Binder design against a bacterial HTH gntR-type domain-containing protein

Target sequence: MKFQCDSTARTPIYRQLIEQVREAVARGRVQPGDRLPSVRQLSKDLVVNPNTIARAYTELEREGVLNTRPGLGVFIASRQAELTNQARERRLAALIDRFLTEAVHLGFAAEQVTEMLQKRIGQFQFAGTKE

Starting minibinder: MSEENRREFFFAYNAIRRAAREAGEGTPLGKRLLQSAKNFARYFGGDFEEDEEFTEESVREFMRARMPDVSERIRELILELYRELKQ

In silico complex, binder last:
């Protein structure tokens, strides 16, 4: 897995790292059990303060996206069912509402939104997909 | 070499965790030390270069650079625990 940081962006570097890992998992570019670089190695590769990377890894572990195996490394975690189906549905509905609100403000027609979503859905790895 | 480094790593890792237990894991200091142990494990990640040696100096440098919220006295306690575990 390759990371890219933009120190000129408005998004803090640790946030950029978090989102890159999340996206890689969501798109299926990494799988549960895949190993991430150590904080030391990634700091050297990106020329970024180790504290920034440690912050990103701490937040990702808190979210259940990765875990640390002492002496072995940092790994992409297995997805666990930690929320009820109803809680998961509520969380997703809230995100969809925010997305649709912005789409309306940007002037998109409903048919445009649907078509765009269909095209982009295929870029992600959903639970139970045929892959 | 990497097996030796892994053993030395675990002595240091366990020293930090023991310090957290002695501080009381529910206390602010204990929680910081538990997090420091996780940070220690993430920092090295089992990624030792072929010619790299993990030593007490490696532990000292990690604590100095990456445990700024932990007092010098606590850092010295961790080093004492590390030395004890090696024996």
């Amino acid at each position: 897995m390759k990371f890219q940081c933009d120190s000129t962006a408005r998004t803090p570097i640790y946030r950029q790292l978090i989102e890159q890992v999340r996206e890689a998992v969501a798109r299926g570019r990494v799988q549960p059990g895949d190993r991430l670089p150590s904080v030391r190695q990634l700091s050297k590769d990106l020329v970024v303060n180790p504290n920034t990377i440690a912050r990103a890894y701490t937040e990702l572990e808190r979210e259940g996206v990765l875990n640390t195996r002492p002496g072995l490394g940092v790994f992409i975690a297995s997805r666990q069912a930690e929320l009820t189906n109803q809680a998961r549905e509520r969380r997703l509905a809230a995100l969809i509402d925010r997305f649709l609100t912005e789409a309306v403000h940007l002037g998109f027609a409903a048919e445009q939104v649907t078509e765009m979503l269909q095209k982009r859905i295929g870029q992600f790895q959903f639970a139970g997909t045929k892959e | 070499m990497s097996e030796e480094n892994r053993r030395e790593f675990f002595f240091a890792y366990n020293a930090i965790r023991r310090a957290a237990r002695e501080a009381g894991e529910g206390t602010p200091l204990g929680k910081r030390l538990l997090q420091s142990a996780k940070n220690f494990a993430r920092y090295f990640g089992g990624d030792f270069e072929e010619d790299e040696e993990f030593t007490e100096e490696s532990v000292r440098e990690f604590m100095r650079a990456r445990m700024p919220d932990v007092s010098e006295r606590i850092r010295e306690l961790i080093l004492e625990l590390y030395r004890e575990l090696k024996q």

Every structure and outcome here was predicted, and none was measured.

Design 1. The starting binder received Phe10 to Leu, Glu49 to Ser and Ala65 to Asn. Phe10, in helix 1, had rested on the target's Pro70 and Gly71, loop residue Glu49 had grazed Gln41 and Lys44, and Ala65, in helix 3, had no stable contact. The design outperformed the start in silico and became the template. Leu10 kept only Pro70, and Ser49 and Asn65 held no target residue, so the contacts left the gain unexplained.

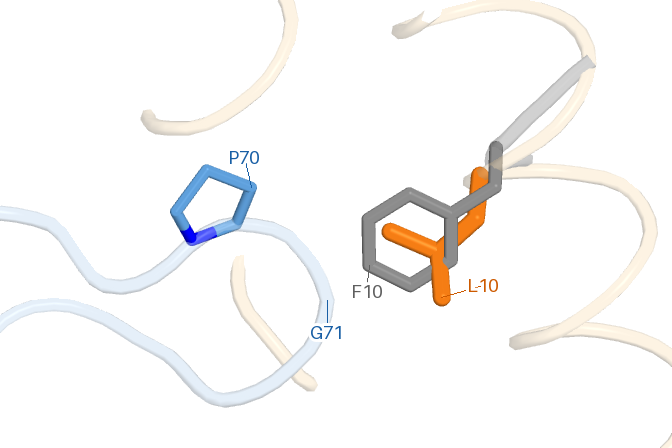
Phe10 to Leu beside the target's Pro70 and Gly71, with the old side chain gray, the new one orange and target residues blue. These views use one predicted model apiece and draw its polar contacts as dashes; the text counts only contacts that most of the models share.

Design 2. The swaps were Leu10 to Ile, Gly46 to Ala and Phe48 to Met. Leu10 had lain on the target's Pro70, while in the binder's loop Gly46 had skimmed Arg35 and Gly71 through Gly73, and Phe48 had brushed Arg40 and Gly71. This was a far poorer predicted binder, and the template stayed. No reliable complex emerged, and no single swap could be blamed.

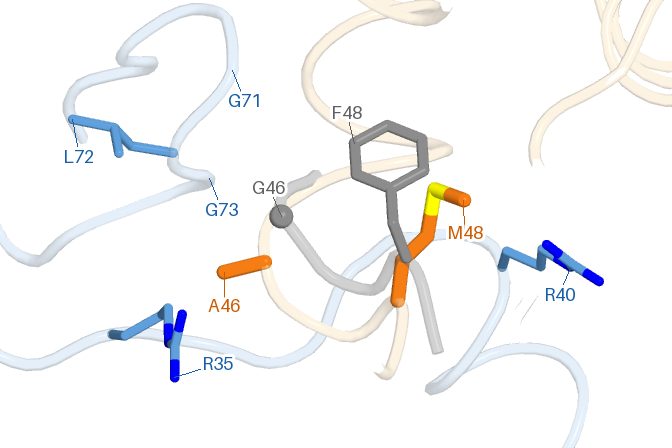
Gly46 to Ala and Phe48 to Met near the target's Arg35, Arg40 and Gly71 through Gly73.

Design 3. Gly46 to Tyr was tried alone, at the loop position lying lightly against the target's Arg35 and Gly71 through Gly73. It ranked far worse and was dropped. Its placement on the target was uncertain. Glycine fits tight spaces and unusual backbone turns, and a large ring probably did not.

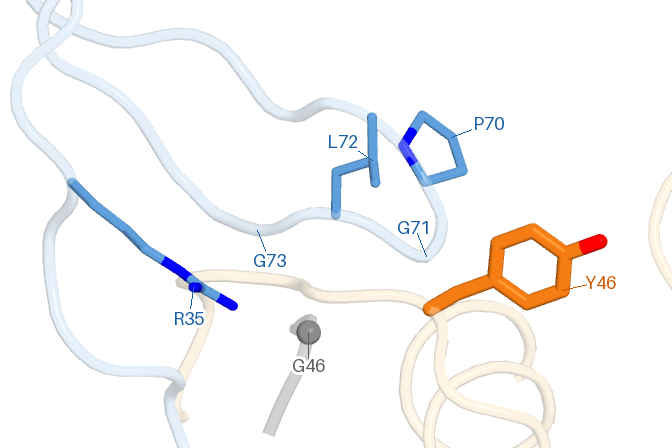
Gly46 to Tyr, overlaid on the template's pose, near the target's Arg35 and Pro70 through Gly73.

Design 4. Loop residue Asp47, which had a salt bridge to the target's Arg35 and hydrogen bonds to Ser38 and Arg40, was swapped to Glu. By the model, the result was less likely to bind, and Asp stayed. No dependable pose was found. Since the charge was unchanged, the extra length may have misplaced the carboxylate.

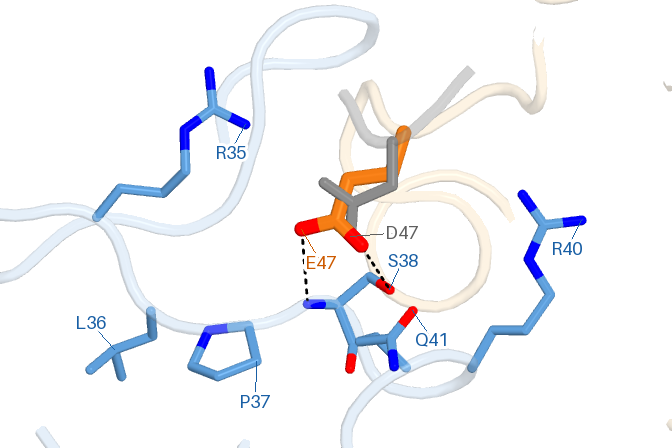
Asp47 to Glu beside the target's Arg35, Ser38 and Arg40.

Design 5. Arg66 to Phe replaced a helix 3 residue that had leaned on the target's Pro50 and hydrogen-bonded to Asn51. A better predicted binder resulted, and it became the template. Phe66 covered Pro50, Asn51 and Ala54, and the binder's Asn65 gained a backbone hydrogen bond to Asn51. This largely nonpolar patch probably suited a ring better than a flexible, charged chain.

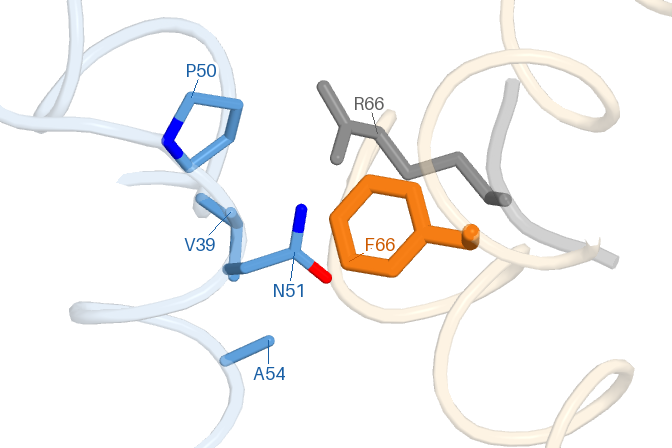
Arg66 to Phe against the target's Val39, Pro50, Asn51 and Ala54.

Design 6. Phe66, seated on the target's Pro50, Asn51 and Ala54, was swapped to Ile. The ranking was about the same, so Phe remained. Ile66 kept Pro50 and Asn51 but not Ala54, and the binder's Asn65 settled against Pro50. Hydrophobic character seemed to matter more than the ring itself.

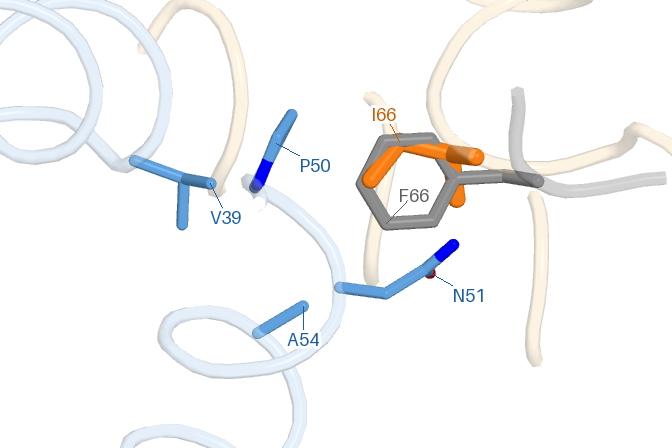
Phe66 to Ile near the target's Pro50, Asn51 and Ala54.

Design 7. This combined Met1 to Val, Asn65 to Ala and Phe66 to Tyr. Met1 had grazed the target's Gly71, Asn65's backbone had bonded to Asn51, and Phe66 had covered Pro50, Asn51 and Ala54. It underperformed in silico and was set aside. Val1 had no lasting contact, Ala65 lost the hydrogen bond, and Tyr66 missed Ala54. The lost bond or the added hydroxyl may have mattered, but neither was isolated.

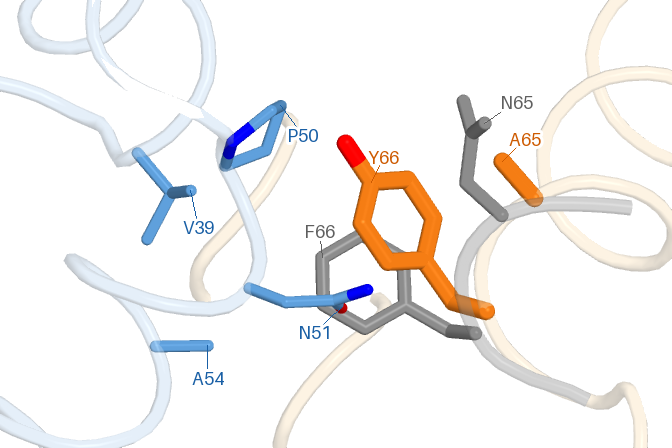
Phe66 to Tyr and Asn65 to Ala near the target's Pro50, Asn51 and Ala54.

Design 8. Tyr13 to Met altered a helix 1 residue resting on the target's Pro70. The model judged it about as likely to bind, and Tyr was retained. Met13 also lay on Pro70, suggesting that a flexible nonpolar chain could stand in for the ring.

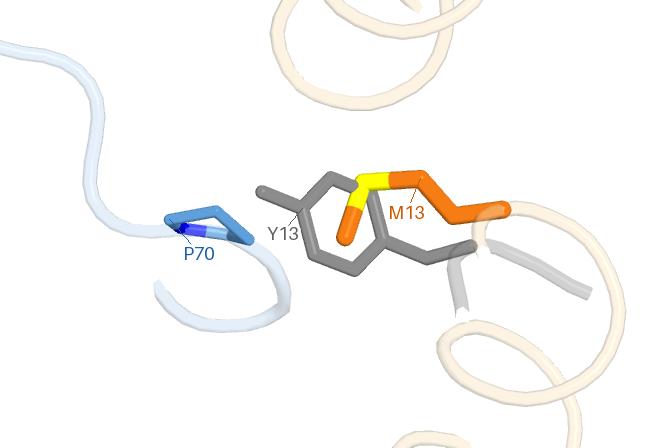
Tyr13 to Met beside the target's Pro70.

Design 9. Arg6 to Leu, Tyr13 to Arg and Asp47 to Asn came together. In helix 1, Arg6 had brushed the target's Gly71 and Leu72 and Tyr13 had met Pro70, while Asp47 had touched Ser38 and bonded through its backbone to Arg40. The design ranked far worse and was discarded. It could not be placed with confidence. Removing an acid and adding a base near the target's arginines was a plausible but unproven cause.

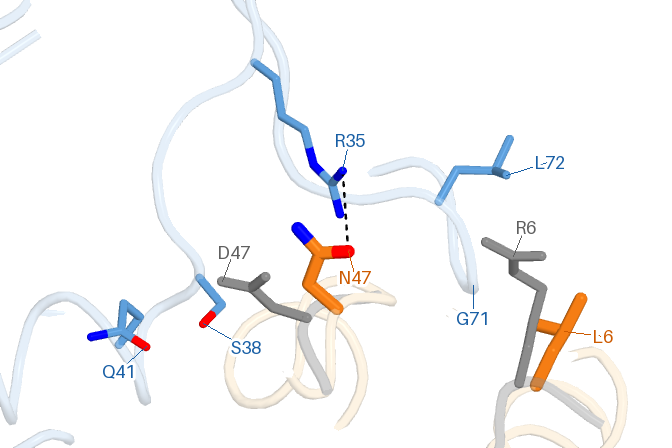
Asp47 to Asn and Arg6 to Leu near the target's Arg35, Ser38, Gly71 and Leu72.

Design 10. Phe9 to Trp enlarged a helix 1 ring that had sat on the target's Pro70 and Gly71. The variant was a poorer predicted binder, so Phe stayed. Trp9 met the same residues, but the binder's Asp47 lost its backbone bond to Arg40, while its Tyr43 and Glu61 gained polar contacts. The larger ring may have nudged the binder out of position.

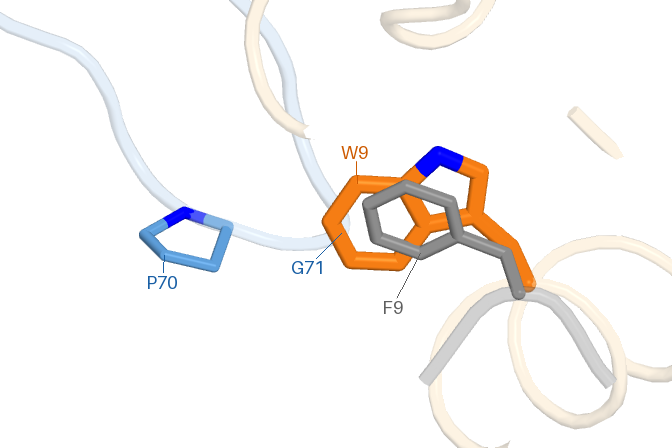
Phe9 to Trp against the target's Pro70 and Gly71.

Design 11. The swaps were Tyr13 to Glu, Gly46 to Gln and Phe48 to Pro. Tyr13 had rested on the target's Pro70, Gly46's backbone had bonded to Arg35, and Phe48 had lain against Arg40. In silico this underperformed the template, which was kept. Glu13 still met Pro70, Glu13 and Gln46 hydrogen-bonded to the Gly71 backbone, and Gln46 also engaged Leu72. However, Pro48 left Arg40, and the binder's Phe9 and Ala41 came off Pro70. The new polar bonds apparently did not repay the lost packing.

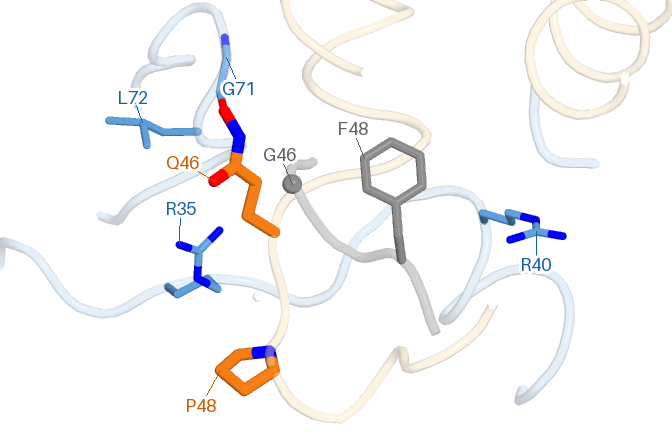
Gly46 to Gln and Phe48 to Pro near the target's Arg35, Arg40, Gly71 and Leu72.

Design 12. Arg42, in helix 2, was swapped to Leu. It had lain across the target's Tyr57, Thr58, Thr68 and Val74, with hydrogen bonds to the threonines, a salt bridge to Glu61 and a backbone bond to Val39. The design was more likely to bind, by the model, and became the template. Leu42 kept the backbone bond and the packing on Tyr57 and Thr68, without any side-chain polar bonds. Burying leucine in this partly hydrophobic site probably cost less than stripping water from arginine.

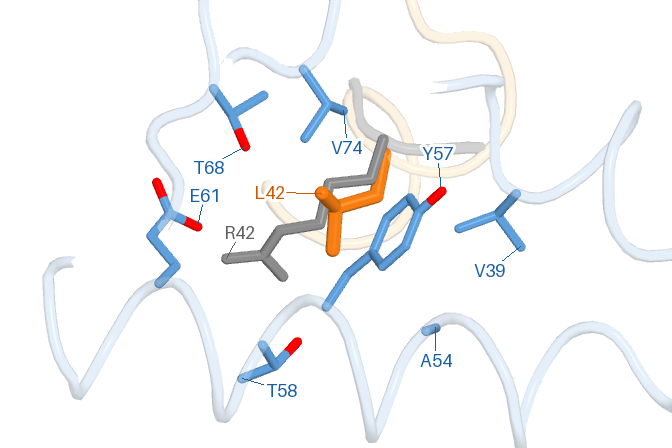
Arg42 to Leu among the target's Val39, Tyr57, Thr58, Glu61, Thr68 and Val74.

Design 13. Phe11 to Lys, Asn39 to Leu and Ser58 to Leu were made in helices 1, 2 and 3, respectively. Only Asn39 had reached the target, grazing Ala54 and Thr58. The combination ranked better and was carried forward as the template. Lys11 stayed clear, Leu39 grazed the same pair, Leu58 brushed the target's Arg40, and the binder's Glu61 gained a salt bridge to Arg40. That bridge or steadier helices may have helped, though no swap could be credited alone.

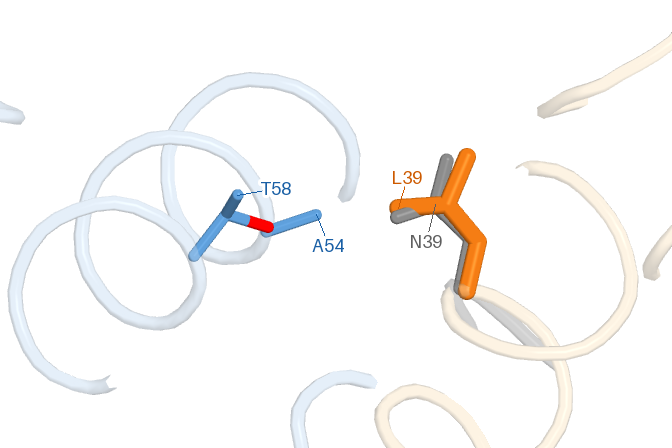
Asn39 to Leu near the target's Ala54 and Thr58.

Design 14. Leu81 to Asn changed a helix 4 residue with no stable target contact. Performance in silico was much the same, and Leu stayed. Asn81 was also off the interface, which probably explained the tolerance.

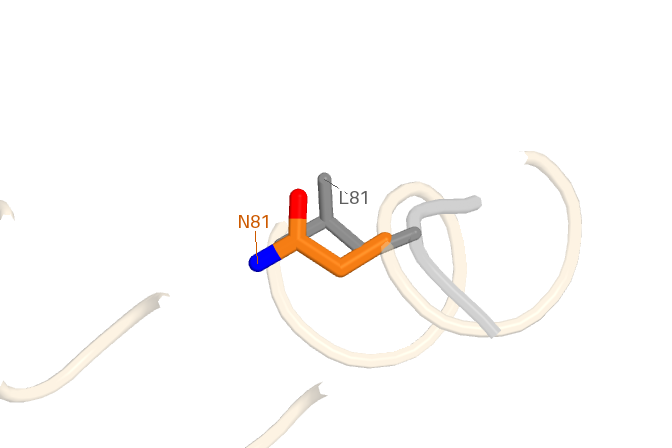
Leu81 to Asn, with no target residue close enough to show.

Design 15. Tyr82 to Phe removed a hydroxyl from helix 4, away from the target. The ranking hardly moved, and the template stood. Phe82 likewise made no contact, so the hydroxyl seemed dispensable.

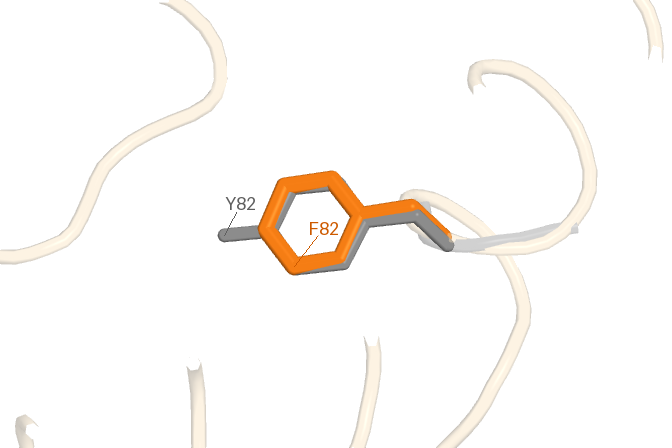
Tyr82 to Phe, with no target residue nearby.

Design 16. Glu8 to Asp shortened a helix 1 acid that had no regular target partner. It was an equally good predicted binder and was not adopted. Asp8 found no partner either, and renewed contact between the binder's Leu10 and the target's Pro70 brought no evident benefit.

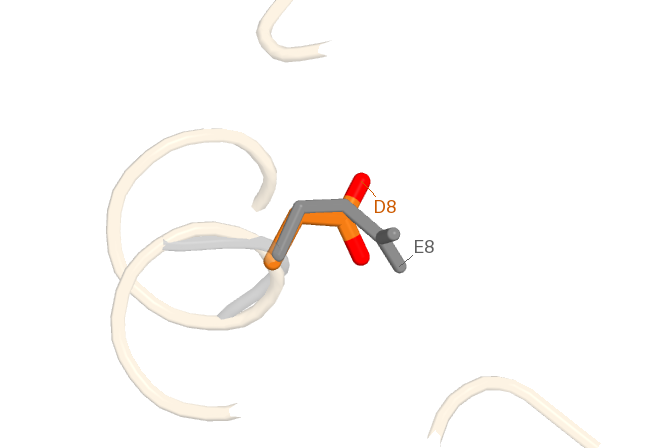
Glu8 to Asp, with no target residue in view.

Design 17. Thr55 to Ser trimmed a loop residue outside the interface. The two designs ranked about level, so Thr remained. Ser55 also stayed off the target, and the methyl group appeared unimportant.

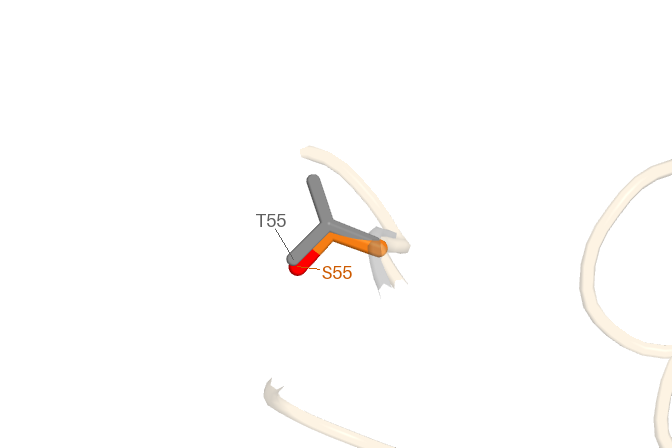
Thr55 to Ser, with no target residue within reach.

Design 18. Leu39 to Asn, Leu42 to Trp and Gly46 to Tyr were combined. Leu39 had skimmed the target's Ala54 and Thr58, Leu42 had nestled against Tyr57, Thr68 and Val74, and Gly46's backbone had bonded to Arg35. By the model, this was far less likely to bind, and the template held. Asn39 grazed only Ala54, Trp42 extended to the target's Thr58 and Glu61, and Tyr46 spread over Thr68 and Pro70 through Gly73. Meanwhile the binder's Arg6 left Gly71, and Phe9 and Ala41 left Pro70. The bulky rings probably displaced that packing, and Tyr46 had already fared badly alone.

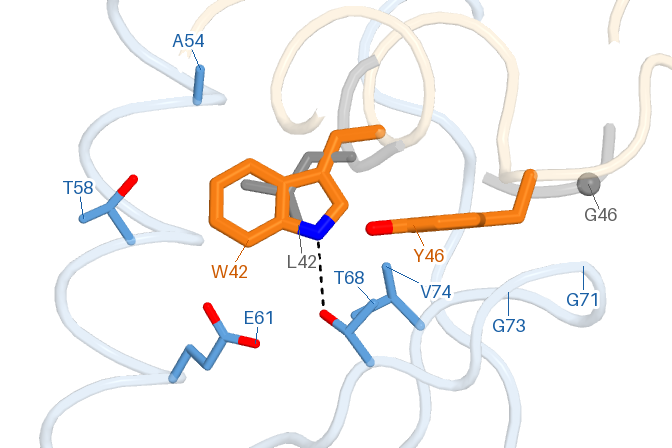
Leu42 to Trp and Gly46 to Tyr near the target's Thr58, Glu61, Thr68, Gly71, Gly73 and Val74.

Design 13 was the best overall. It carried the swaps from designs 1, 5, 12 and 13, ranked far better than the start, and had a confidently predicted interface.

Final sequence: MSEENRREFLKAYNAIRRAAREAGEGTPLGKRLLQSAKLFALYFGGDFSEDEEFTEELVREFMRNFMPDVSERIRELILELYRELKQ

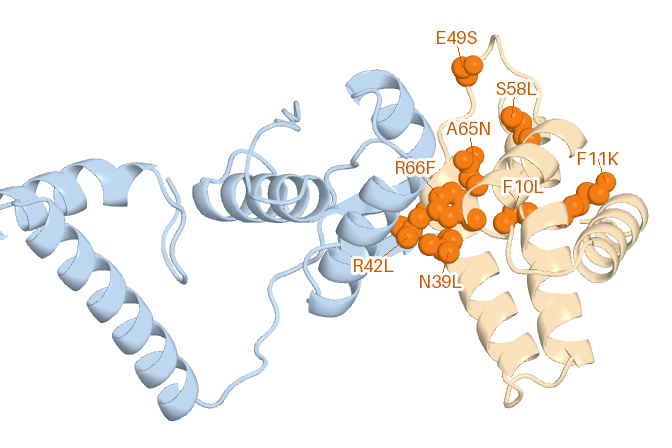
The final complex, with the target pale blue, the binder pale orange and side chains that differ from the start as orange spheres.

The predictions favored nonpolar side chains on the target's hydrophobic patches. Binder Leu42 suited the site around Tyr57, Thr68 and Val74, and Phe or Ile at 66 suited Pro50 and Asn51. The target's Pro70 was covered by Phe9, Ala41 and Tyr13, for which Met served about equally well.

Between these patches, the modelled interface used backbone hydrogen bonds from binder residues 42, 43, 45 and 46, with Tyr43 and Phe44 against the target's Arg40. Acids complemented the target's arginines: the short Asp47 paired with Arg35 and also bonded to Ser38, while binder Glu52 and Glu61 paired with Arg40.

The predictions argued for keeping Gly46, since every design replacing it ranked worse, although only Tyr was tested alone. They also disfavored Glu at 47, Trp at 9 and Arg at 42 or 66. Additional contacts did not help when packing on Pro70 was lost, and single swaps away from the interface made little difference.